Client: I have a nanobody designed against a tail completion protein from an unclassified Caudoviricetes phage, possibly just one domain of it.

Target sequence: MNERRRLLHQKFLSINRVKAAYFNPTNNVKMVYPCIRYSLVGEAVRFAANGRYITRDRYLVTVIDPDPDSQIYKELEKNPYYSFERMYSADGLCHFTGSIYF

Starting nanobody, numbered sequentially along the chain: QVQLQESGGGLVQPGGSLRLSCAASGRTISDDSISWFRQAPGKEREFVAVAPPGGFIPFYADSVQGRFTVSRDDAKNTVYLQMNSLKPEDTAVYYCAIYGDDSGVAGYGYWGQGTQVTVSA

Co-folded model of the target and the binder:
């Protein structure tokens, strides 16, 4: 198991309103909301950060919250490698999609 | 049986310092990520800091960044939270917890009983 992915998971759980985080959940998982669902979707990419090059994986990240005024994605936006893309609603749940390099 | 015991809490004036300990028994925690949480009266429990295994960088809640530092002594099976520049808003019961899987969901499965920190003028 990738230790950086485990740290990313803990970073999601550090957001106080987030009740659970799910990496590549199967259809059998009974989800608890608000939550963050994420998956690995990209290859390692080098970044110049503070004058250093580092390698990061790209994850697709979705905040799922029944509250249409959810602010959870703004906590994610504090990370400069996170990008919010769009919001949509389905089945009484608001989805805030984006990606993060981590 | 896995147990976590927090200690080092107490009463301190604003601007003061405390060092909390989280001692583990029944499990070697050198490969575990250990987090600190706190809960003030009438509030939900909130994240404070992560003490990851060696080779990885800790991270902190915004409210404590720059004032709190985590460290480990794996030979003593213990994690520490150094709290400097304490404010009344830091008053809470502080808990440590082991990050890991339970049956099908990754999260925090083992928790300590907590230690009270009170910061008052």
């Amino acid at each position: 198991m990738n230790e950086r992915r485990r740290l990313l998971h803990q970073k999601f759980l550090s957001i106080n309103r987030v009740k659970a985080a799910y990496f590549n959940p199967t259809n059998n998982v009974k989800m608890v909301y608000p939550c963050i669902r994420y998956s690995l979707v990209g290859e390692a990419v080098r970044f110049a950060a503070n004058g250093r090059y580092i390698t990061r994986d790209r994850y697709l990240v979705t905040v799922i919250d029944p509250d249409p005024d959810s602010q959870i994605y703004k906590e994610l936006e504090k990370n400069p490698y996170y990008s919010f893309e769009r919001m949509y609603s389905a089945d009484g749940l608001c989805h805030f999609t984006g990606s993060i390099y981590f | 049986q896995v147990q976590l015991q927090e200690s080092g809490g107490g009463l301190v004036q604003p601007g003061g310092s405390l060092r909390l300990s989280c001692a583990a028994s029944g499990r070697t925690i050198s490969d575990d990520s250990i987090s600190w949480f706190r809960q003030a009266p009438g509030k939900e429990r909130e994240f404070v800091a992560v003490a990851p295994p060696g080779g990885f960088i800790p991270f902190y809640a915004d409210s404590v960044q720059g004032r709190f530092t985590v460290s480990r002594d794996d030979a003593k099976n213990t994690v520490y939270l150094q709290m400097n520049s304490l404010k009344p808003e830091d008053t809470a019961v502080y808990y440590c917890a082991i990050y890991g899987d339970d049956s099908g969901v990754a999260g925090y499965g083992y928790w300590g009983q907590g230690t009270q920190v009170t910061v008052s003028a």

How does it sit?

Consultant: The structures and outcomes here are all computed predictions, with no laboratory measurement behind them. The nanobody lies along the target's N-terminal helix. In CDR1, Ser33 hydrogen-bonds to target Gln10. In CDR2, Pro52 and Phe56 cover target Leu7, with Phe56 also reaching Glu3, while Phe59 rests on target Gln10 and Lys11. CDR3 sets Tyr99, Ala106 and Tyr108 against the target stretch from Arg6 to Leu13. Framework Phe47 meets target Ser14 and Asn16, and Asp62 forms a salt bridge with target Lys78. This design is our reference until a step improves on it.

Client: What happens with p.Tyr99Leu and p.Gly107Glu, both in CDR3?

Consultant: Predicted binding is sharply reduced, and no reliable pose emerges. In the reference, Tyr99 lies across target Arg6, His9 and Gln10, while Gly107 grazes target Leu13. Losing the ring or placing a charge beside that leucine could each be costly.

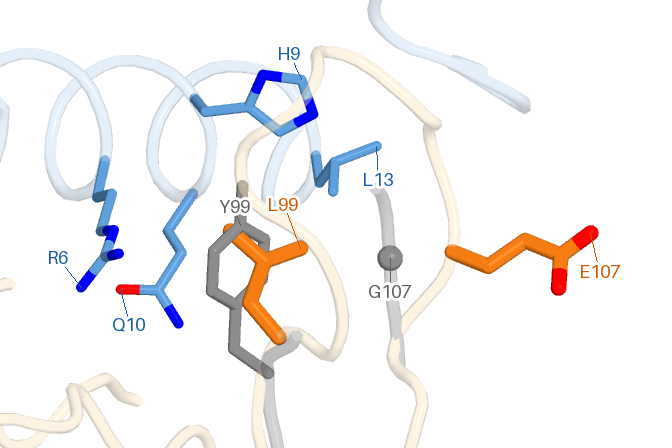
Close-up of p.Tyr99Leu and p.Gly107Glu with target Arg6, His9, Gln10 and Leu13, showing old side chains in gray, new ones in orange and target residues in blue. Each close-up shows one of several predicted models, with close polar atoms joined by dashes; some don't hold up in repeat predictions, and the text doesn't count them.

Client: And p.Tyr108Phe, further along CDR3?

Consultant: It is predicted to destabilize the complex severely. Tyr108 leans on target Leu13, but with phenylalanine the placement becomes uncertain. Only a hydroxyl is removed, and the starting contacts don't explain its importance.

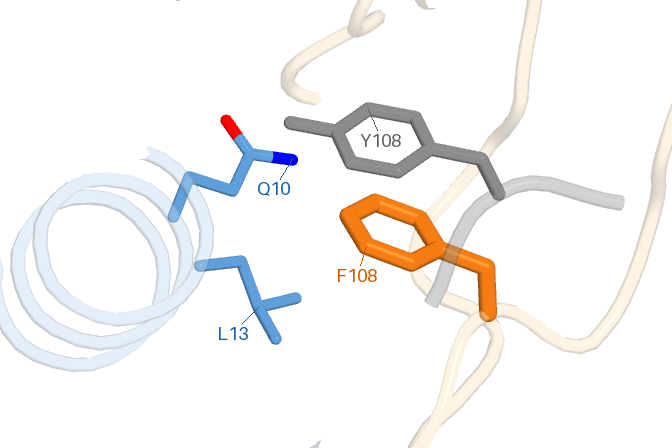
Position 108 in p.Tyr108Phe, with target Gln10 and Leu13.

Client: What about p.Phe56Tyr in CDR2 with p.Tyr108Leu?

Consultant: The pair is predicted to impair binding greatly, leaving no dependable pose. One change adds a polar group to the ring over target Glu3 and Leu7, and the other removes the ring beside target Leu13. Their effects can't be separated.

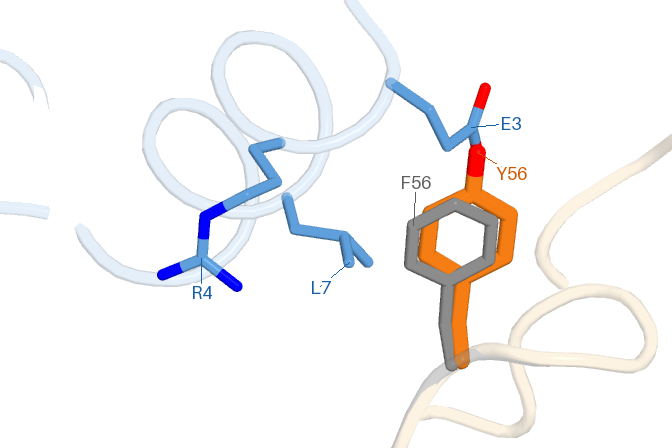
The p.Phe56Tyr variant laid onto the earlier pose, with target Glu3, Arg4 and Leu7.

Client: How does p.Tyr99Leu do alone?

Consultant: Predicted binding is reduced. Leucine keeps tyrosine's target partners, Arg6, His9 and Gln10, and adds a backbone hydrogen bond with Arg6. The binder's Ser33 and Ser35 gain hydrogen bonds to target Gln10, but Phe47 loses its backbone bond to target Asn16. The nanobody may be settling less favorably overall.

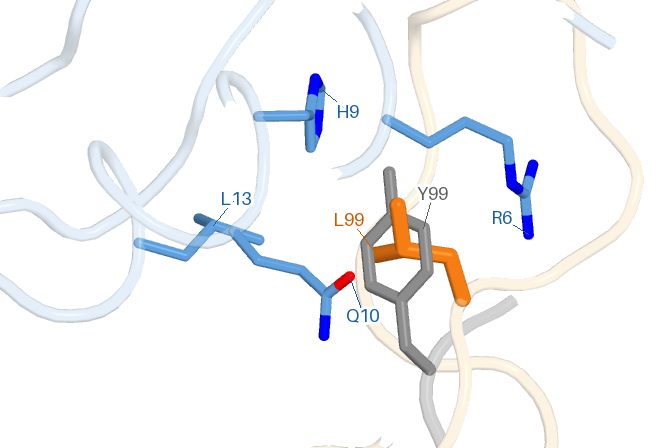
Position 99 in p.Tyr99Leu, with target Arg6, His9, Gln10 and Leu13.

Client: Next is p.Phe59Tyr in CDR2 with p.Tyr108Met.

Consultant: Together they are predicted to destabilize the complex greatly, and the pose becomes unreliable. The ring against target Gln10 and Lys11 gains a hydroxyl, while a flexible chain replaces the ring on target Leu13. Every variant lacking Tyr108 has fared badly, so that loss may be enough.

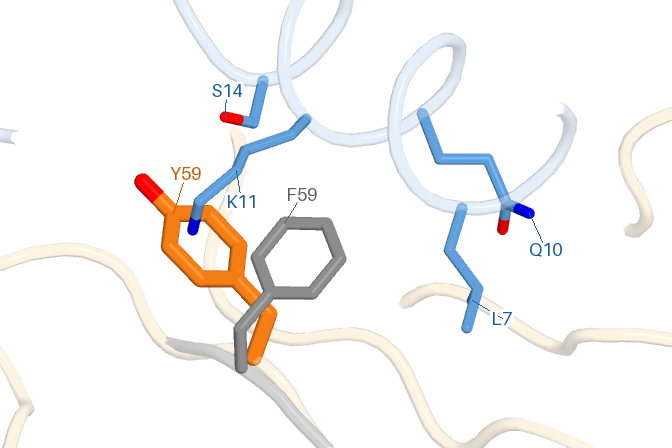
The p.Phe59Tyr variant laid onto the earlier pose, with target Leu7, Gln10, Lys11 and Ser14.

Client: And p.Ser33Gly in CDR1 with p.Phe59Val?

Consultant: Predicted binding is heavily reduced, with no convincing placement. Glycine lacks serine's hydroxyl for bonding to target Gln10, and valine offers less surface to target Gln10 and Lys11. Both plausibly weaken the hold on the same glutamine.

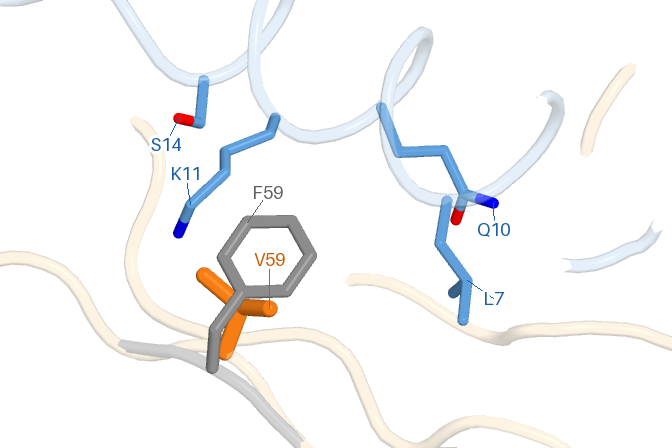
The p.Phe59Val variant laid onto the earlier pose, with target Leu7, Gln10, Lys11 and Ser14.

Client: What about p.Pro53Leu in CDR2 with p.Ala106His in CDR3?

Consultant: This pair is predicted to improve binding and becomes the reference. Pro53 only brushes target Glu3, whereas leucine packs against it. His106 gives up alanine's contact with target His9 and lightly touches target Leu13 and Lys19. Phe59 also reaches target Leu7. Fuller coverage of the helix may help, though neither change can claim the credit alone.

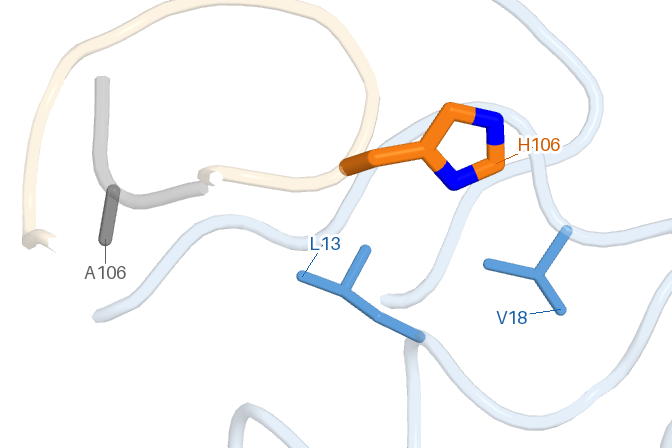
Position 106 in p.Ala106His, with the old binder laid onto the new pose beside target Leu13 and Val18.

Client: From there, what do p.Asp101Phe and p.Gly107Glu do in CDR3?

Consultant: They are predicted to impair binding severely, and no trustworthy pose remains. Asp101 and Gly107 only skim target Arg6 and Leu13, respectively. Glu107 is shared with the first step, making it a suspect, though it isn't isolated.

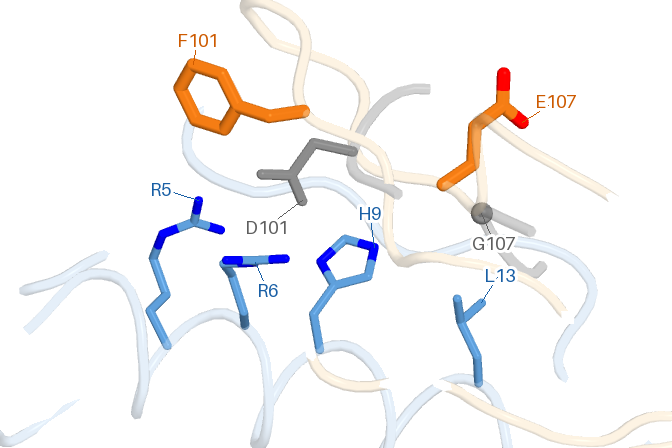
Positions 101 and 107 in p.Asp101Phe and p.Gly107Glu, with target Arg5, Arg6, His9 and Leu13.

Client: And p.Phe56Leu with p.Gly107Arg?

Consultant: Predicted binding is greatly reduced. In this reference, Phe56 spans target Glu3, Arg4 and Leu7, and leucine loses Arg4. Arg107 finds no lasting partner, where glycine grazed target Leu13. Phe59 gains target Ser14, apparently too little to compensate.

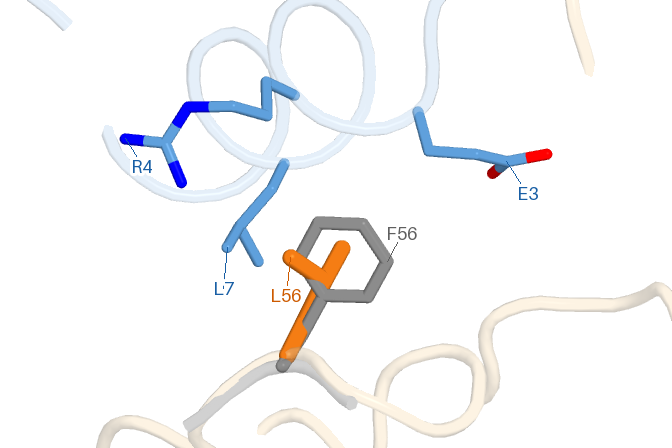
Position 56 in p.Phe56Leu, with target Glu3, Arg4 and Leu7.

Client: What does p.Gly107Gln do by itself?

Consultant: It is predicted to destabilize the complex. That is despite glutamine hydrogen-bonding to target His9 and packing against His9 and Leu13, which glycine hardly reaches. The contacts don't explain the loss. Perhaps the loop needs glycine's backbone freedom, which would also fit the glutamate and arginine variants.

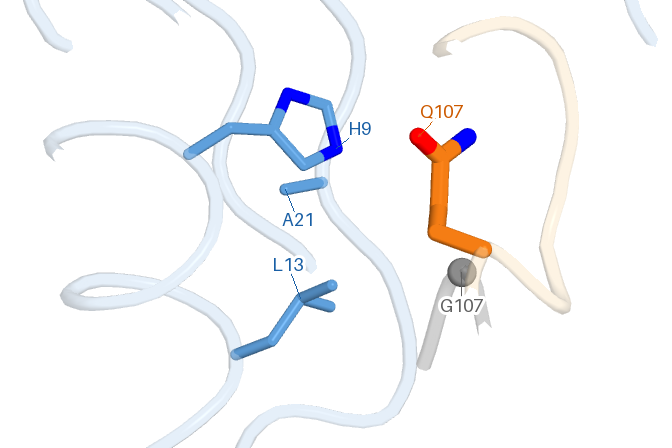
Position 107 in p.Gly107Gln, with target His9, Leu13 and Ala21.

Client: How about p.Tyr99Ile?

Consultant: On this reference, predicted binding is sharply reduced. Tyrosine covers target Arg6, His9 and Gln10, while isoleucine yields no credible pose. The shorter, branched side chain may be unable to support the helix in this arrangement.

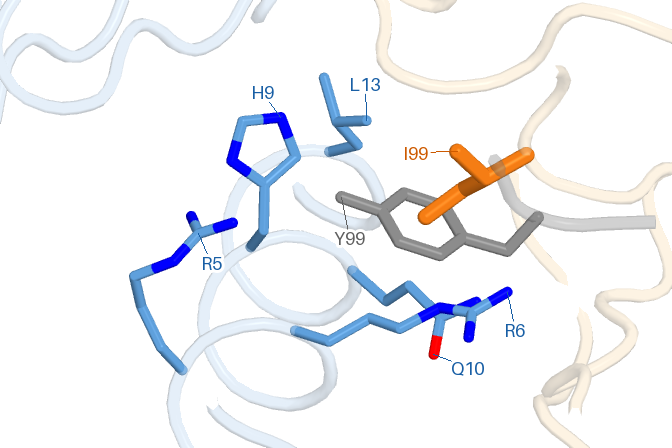
Position 99 in p.Tyr99Ile, with target Arg5, Arg6, His9, Gln10 and Leu13.

Client: And p.Val50Ala in CDR2 with p.Asp101Phe?

Consultant: The combination is predicted to stabilize the complex, so both changes are carried forward. Phe101 packs against target Met1 and Arg6, where aspartate only skimmed Arg6. Ala50 keeps valine's light touch on target Gln10 but leaves Leu7. The pose shifts: Ser33 packs against target Gln10, and Ser35 and the Ile34 backbone hydrogen-bond to it. Meanwhile Tyr99 leaves target Arg6, Phe59 leaves target Leu7, and the Asp62 salt bridge opens. Alanine may make room for the glutamine while the new ring lies along the arginine, but their shares are unknown.

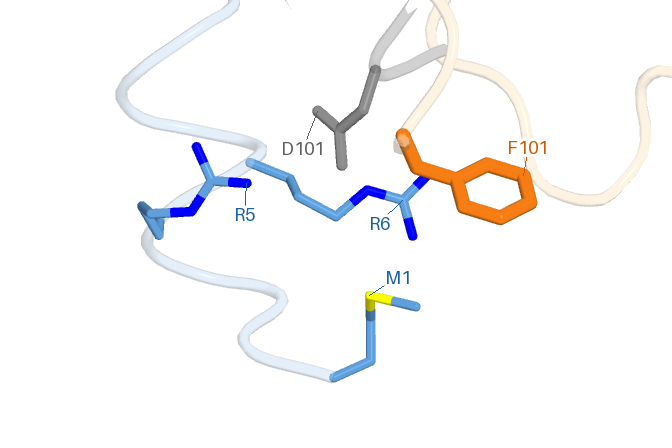
Position 101 in p.Asp101Phe, with target Met1, Arg5 and Arg6.

Client: What about p.Pro52Met and p.Phe56Tyr, both in CDR2?

Consultant: Predicted binding is greatly reduced. Met52 meets target Gln10 instead of proline's partner, Leu7. Tyr56 hydrogen-bonds to target Glu3 but loses Arg4. Although Tyr108 gains a bond to target Gln10, Ile34 loses its own, Leu53 leaves target Glu3, and framework Glu44 loses a salt bridge with target Arg17. The new bonds seem a poor trade for the old fit.

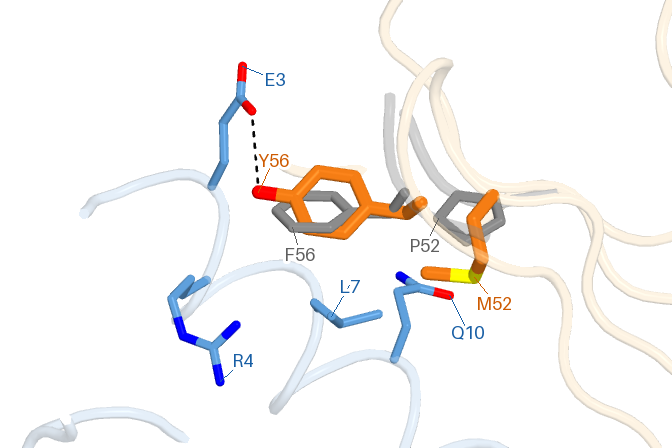
Positions 52 and 56 in p.Pro52Met and p.Phe56Tyr, with target Glu3, Arg4, Leu7 and Gln10.

Client: And p.Phe56Ile alone?

Consultant: It is predicted to impair binding severely. Isoleucine keeps target Leu7 but misses Glu3 and Arg4. Pro52 slips off target Leu7, and the Ile34 and Glu44 links go, though the Asp62 salt bridge returns. Being hydrophobic seems insufficient here; phenylalanine's broad, plain ring probably matters.

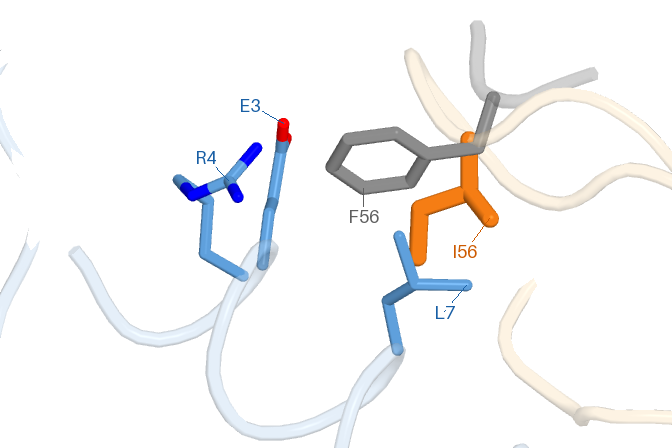
Position 56 in p.Phe56Ile, with target Glu3, Arg4 and Leu7.

Client: What happens with p.Phe59Leu?

Consultant: Predicted binding is heavily reduced, and the pose is no longer dependable. Phe59 stretches across target Gln10, Lys11 and Ser14, a surface leucine probably cannot cover as well.

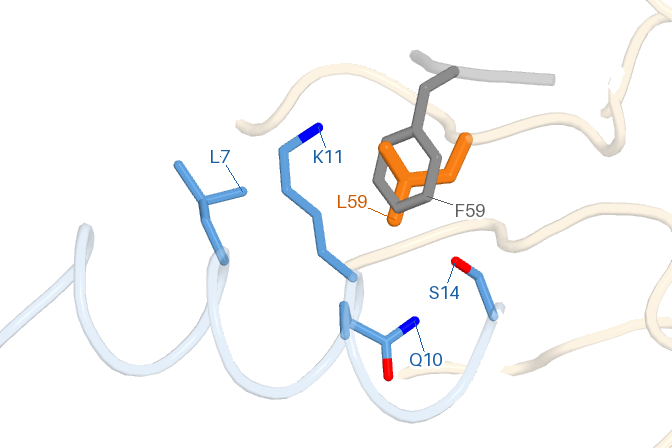
Position 59 in p.Phe59Leu, with target Leu7, Gln10, Lys11 and Ser14.

Client: And p.Ser33Tyr with p.Pro52Arg?

Consultant: These are predicted to destabilize the complex greatly, with no reliable placement. Compact residues against target Gln10 and Leu7 both become bulky, and arginine brings positive charge to an already basic helix. Crowding or repulsion could be responsible.

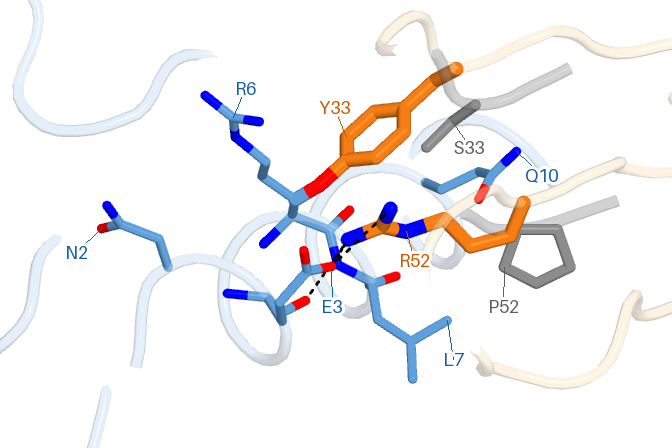
Positions 33 and 52 in p.Ser33Tyr and p.Pro52Arg, with target Asn2, Glu3, Arg6, Leu7 and Gln10.

Client: How does p.Ala50Asp fare?

Consultant: It is predicted to impair binding greatly, leaving the pose uncertain. Alanine just touches target Gln10. Aspartate would probably bury a charge there, with no positive partner to offset the loss of water.

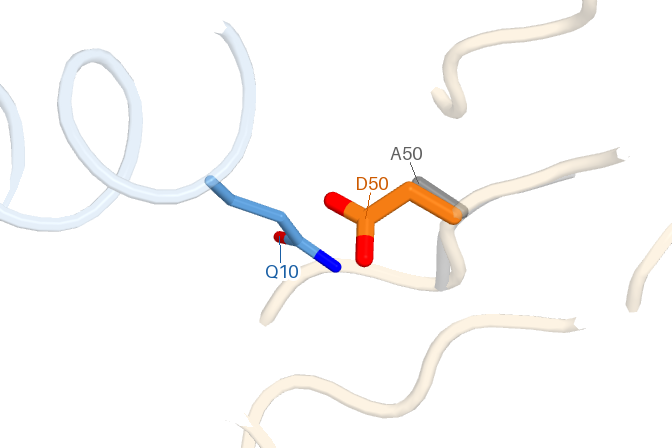
The p.Ala50Asp variant laid onto the earlier pose, with target Gln10.

Client: What does p.Tyr99Ile do on the current reference?

Consultant: This time predicted binding is improved, and the change is kept. In the shifted pose, tyrosine lies against target His9 and Leu13, while isoleucine nestles against Gln10 and Leu13. Asp62 regains its salt bridge to target Lys78, as Glu44 loses its bridge to target Arg17. The backgrounds differ only by Ala50 and Phe101, so Phe101 may have taken over tyrosine's job at target Arg6, freeing position 99 for a compact residue.

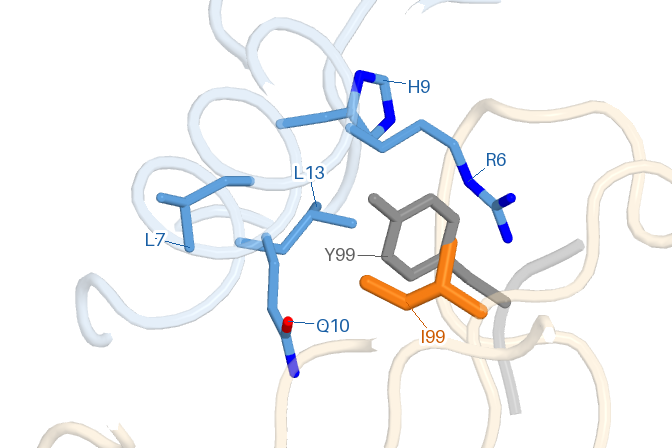
Position 99 in p.Tyr99Ile, with target Arg6, Leu7, His9, Gln10 and Leu13.

Client: Which design is best overall?

Consultant: The one carrying p.Val50Ala, p.Pro53Leu, p.Tyr99Ile, p.Asp101Phe and p.Ala106His. Its predicted binding is greatly improved over the start, and its interface is modelled with confidence.

Final sequence: QVQLQESGGGLVQPGGSLRLSCAASGRTISDDSISWFRQAPGKEREFVAAAPLGGFIPFYADSVQGRFTVSRDDAKNTVYLQMNSLKPEDTAVYYCAIIGFDSGVHGYGYWGQGTQVTVSA

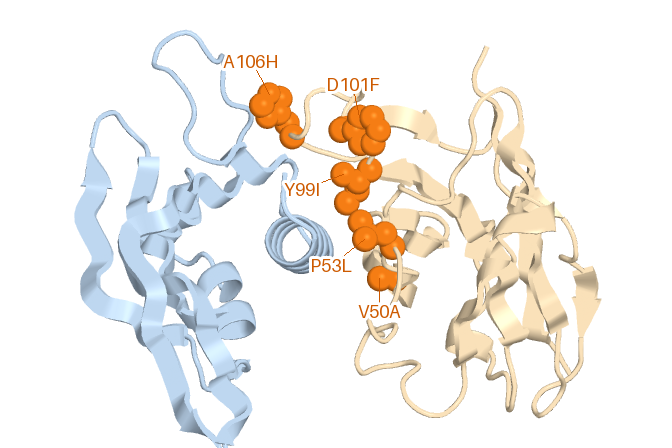
The whole final complex, with the target in pale blue, the binder in pale orange and side chains that differ from the start as orange spheres.

Client: So what does this target want from a binder?

Consultant: The predictions favor a close, largely nonpolar cover over its first helix, with hydrogen bonds centered on target Gln10. The binder's Ser35 and Ile34 backbone supply those bonds, with small Ser33 and Ala50 alongside. Phe56 and Phe59 provide broad rings, Pro52 sits on target Leu7, Leu53 and Phe101 meet target Arg6, and Ile99 and Tyr108 cover target Leu13. At the edges, Phe47 holds target Ser14 and Asn16, Asp62 pairs with target Lys78, and His106 meets target Tyr22 and bonds backbone to backbone with Ala21.

They disfavor aliphatic replacements at binder positions 56 and 59, losing the Tyr108 hydroxyl, a negative charge at 50, replacing Gly107 and, less certainly, extra bulk at 33 and 52. Position 99 depends on its surroundings: isoleucine is favored only once Ala50 and Phe101 are in place.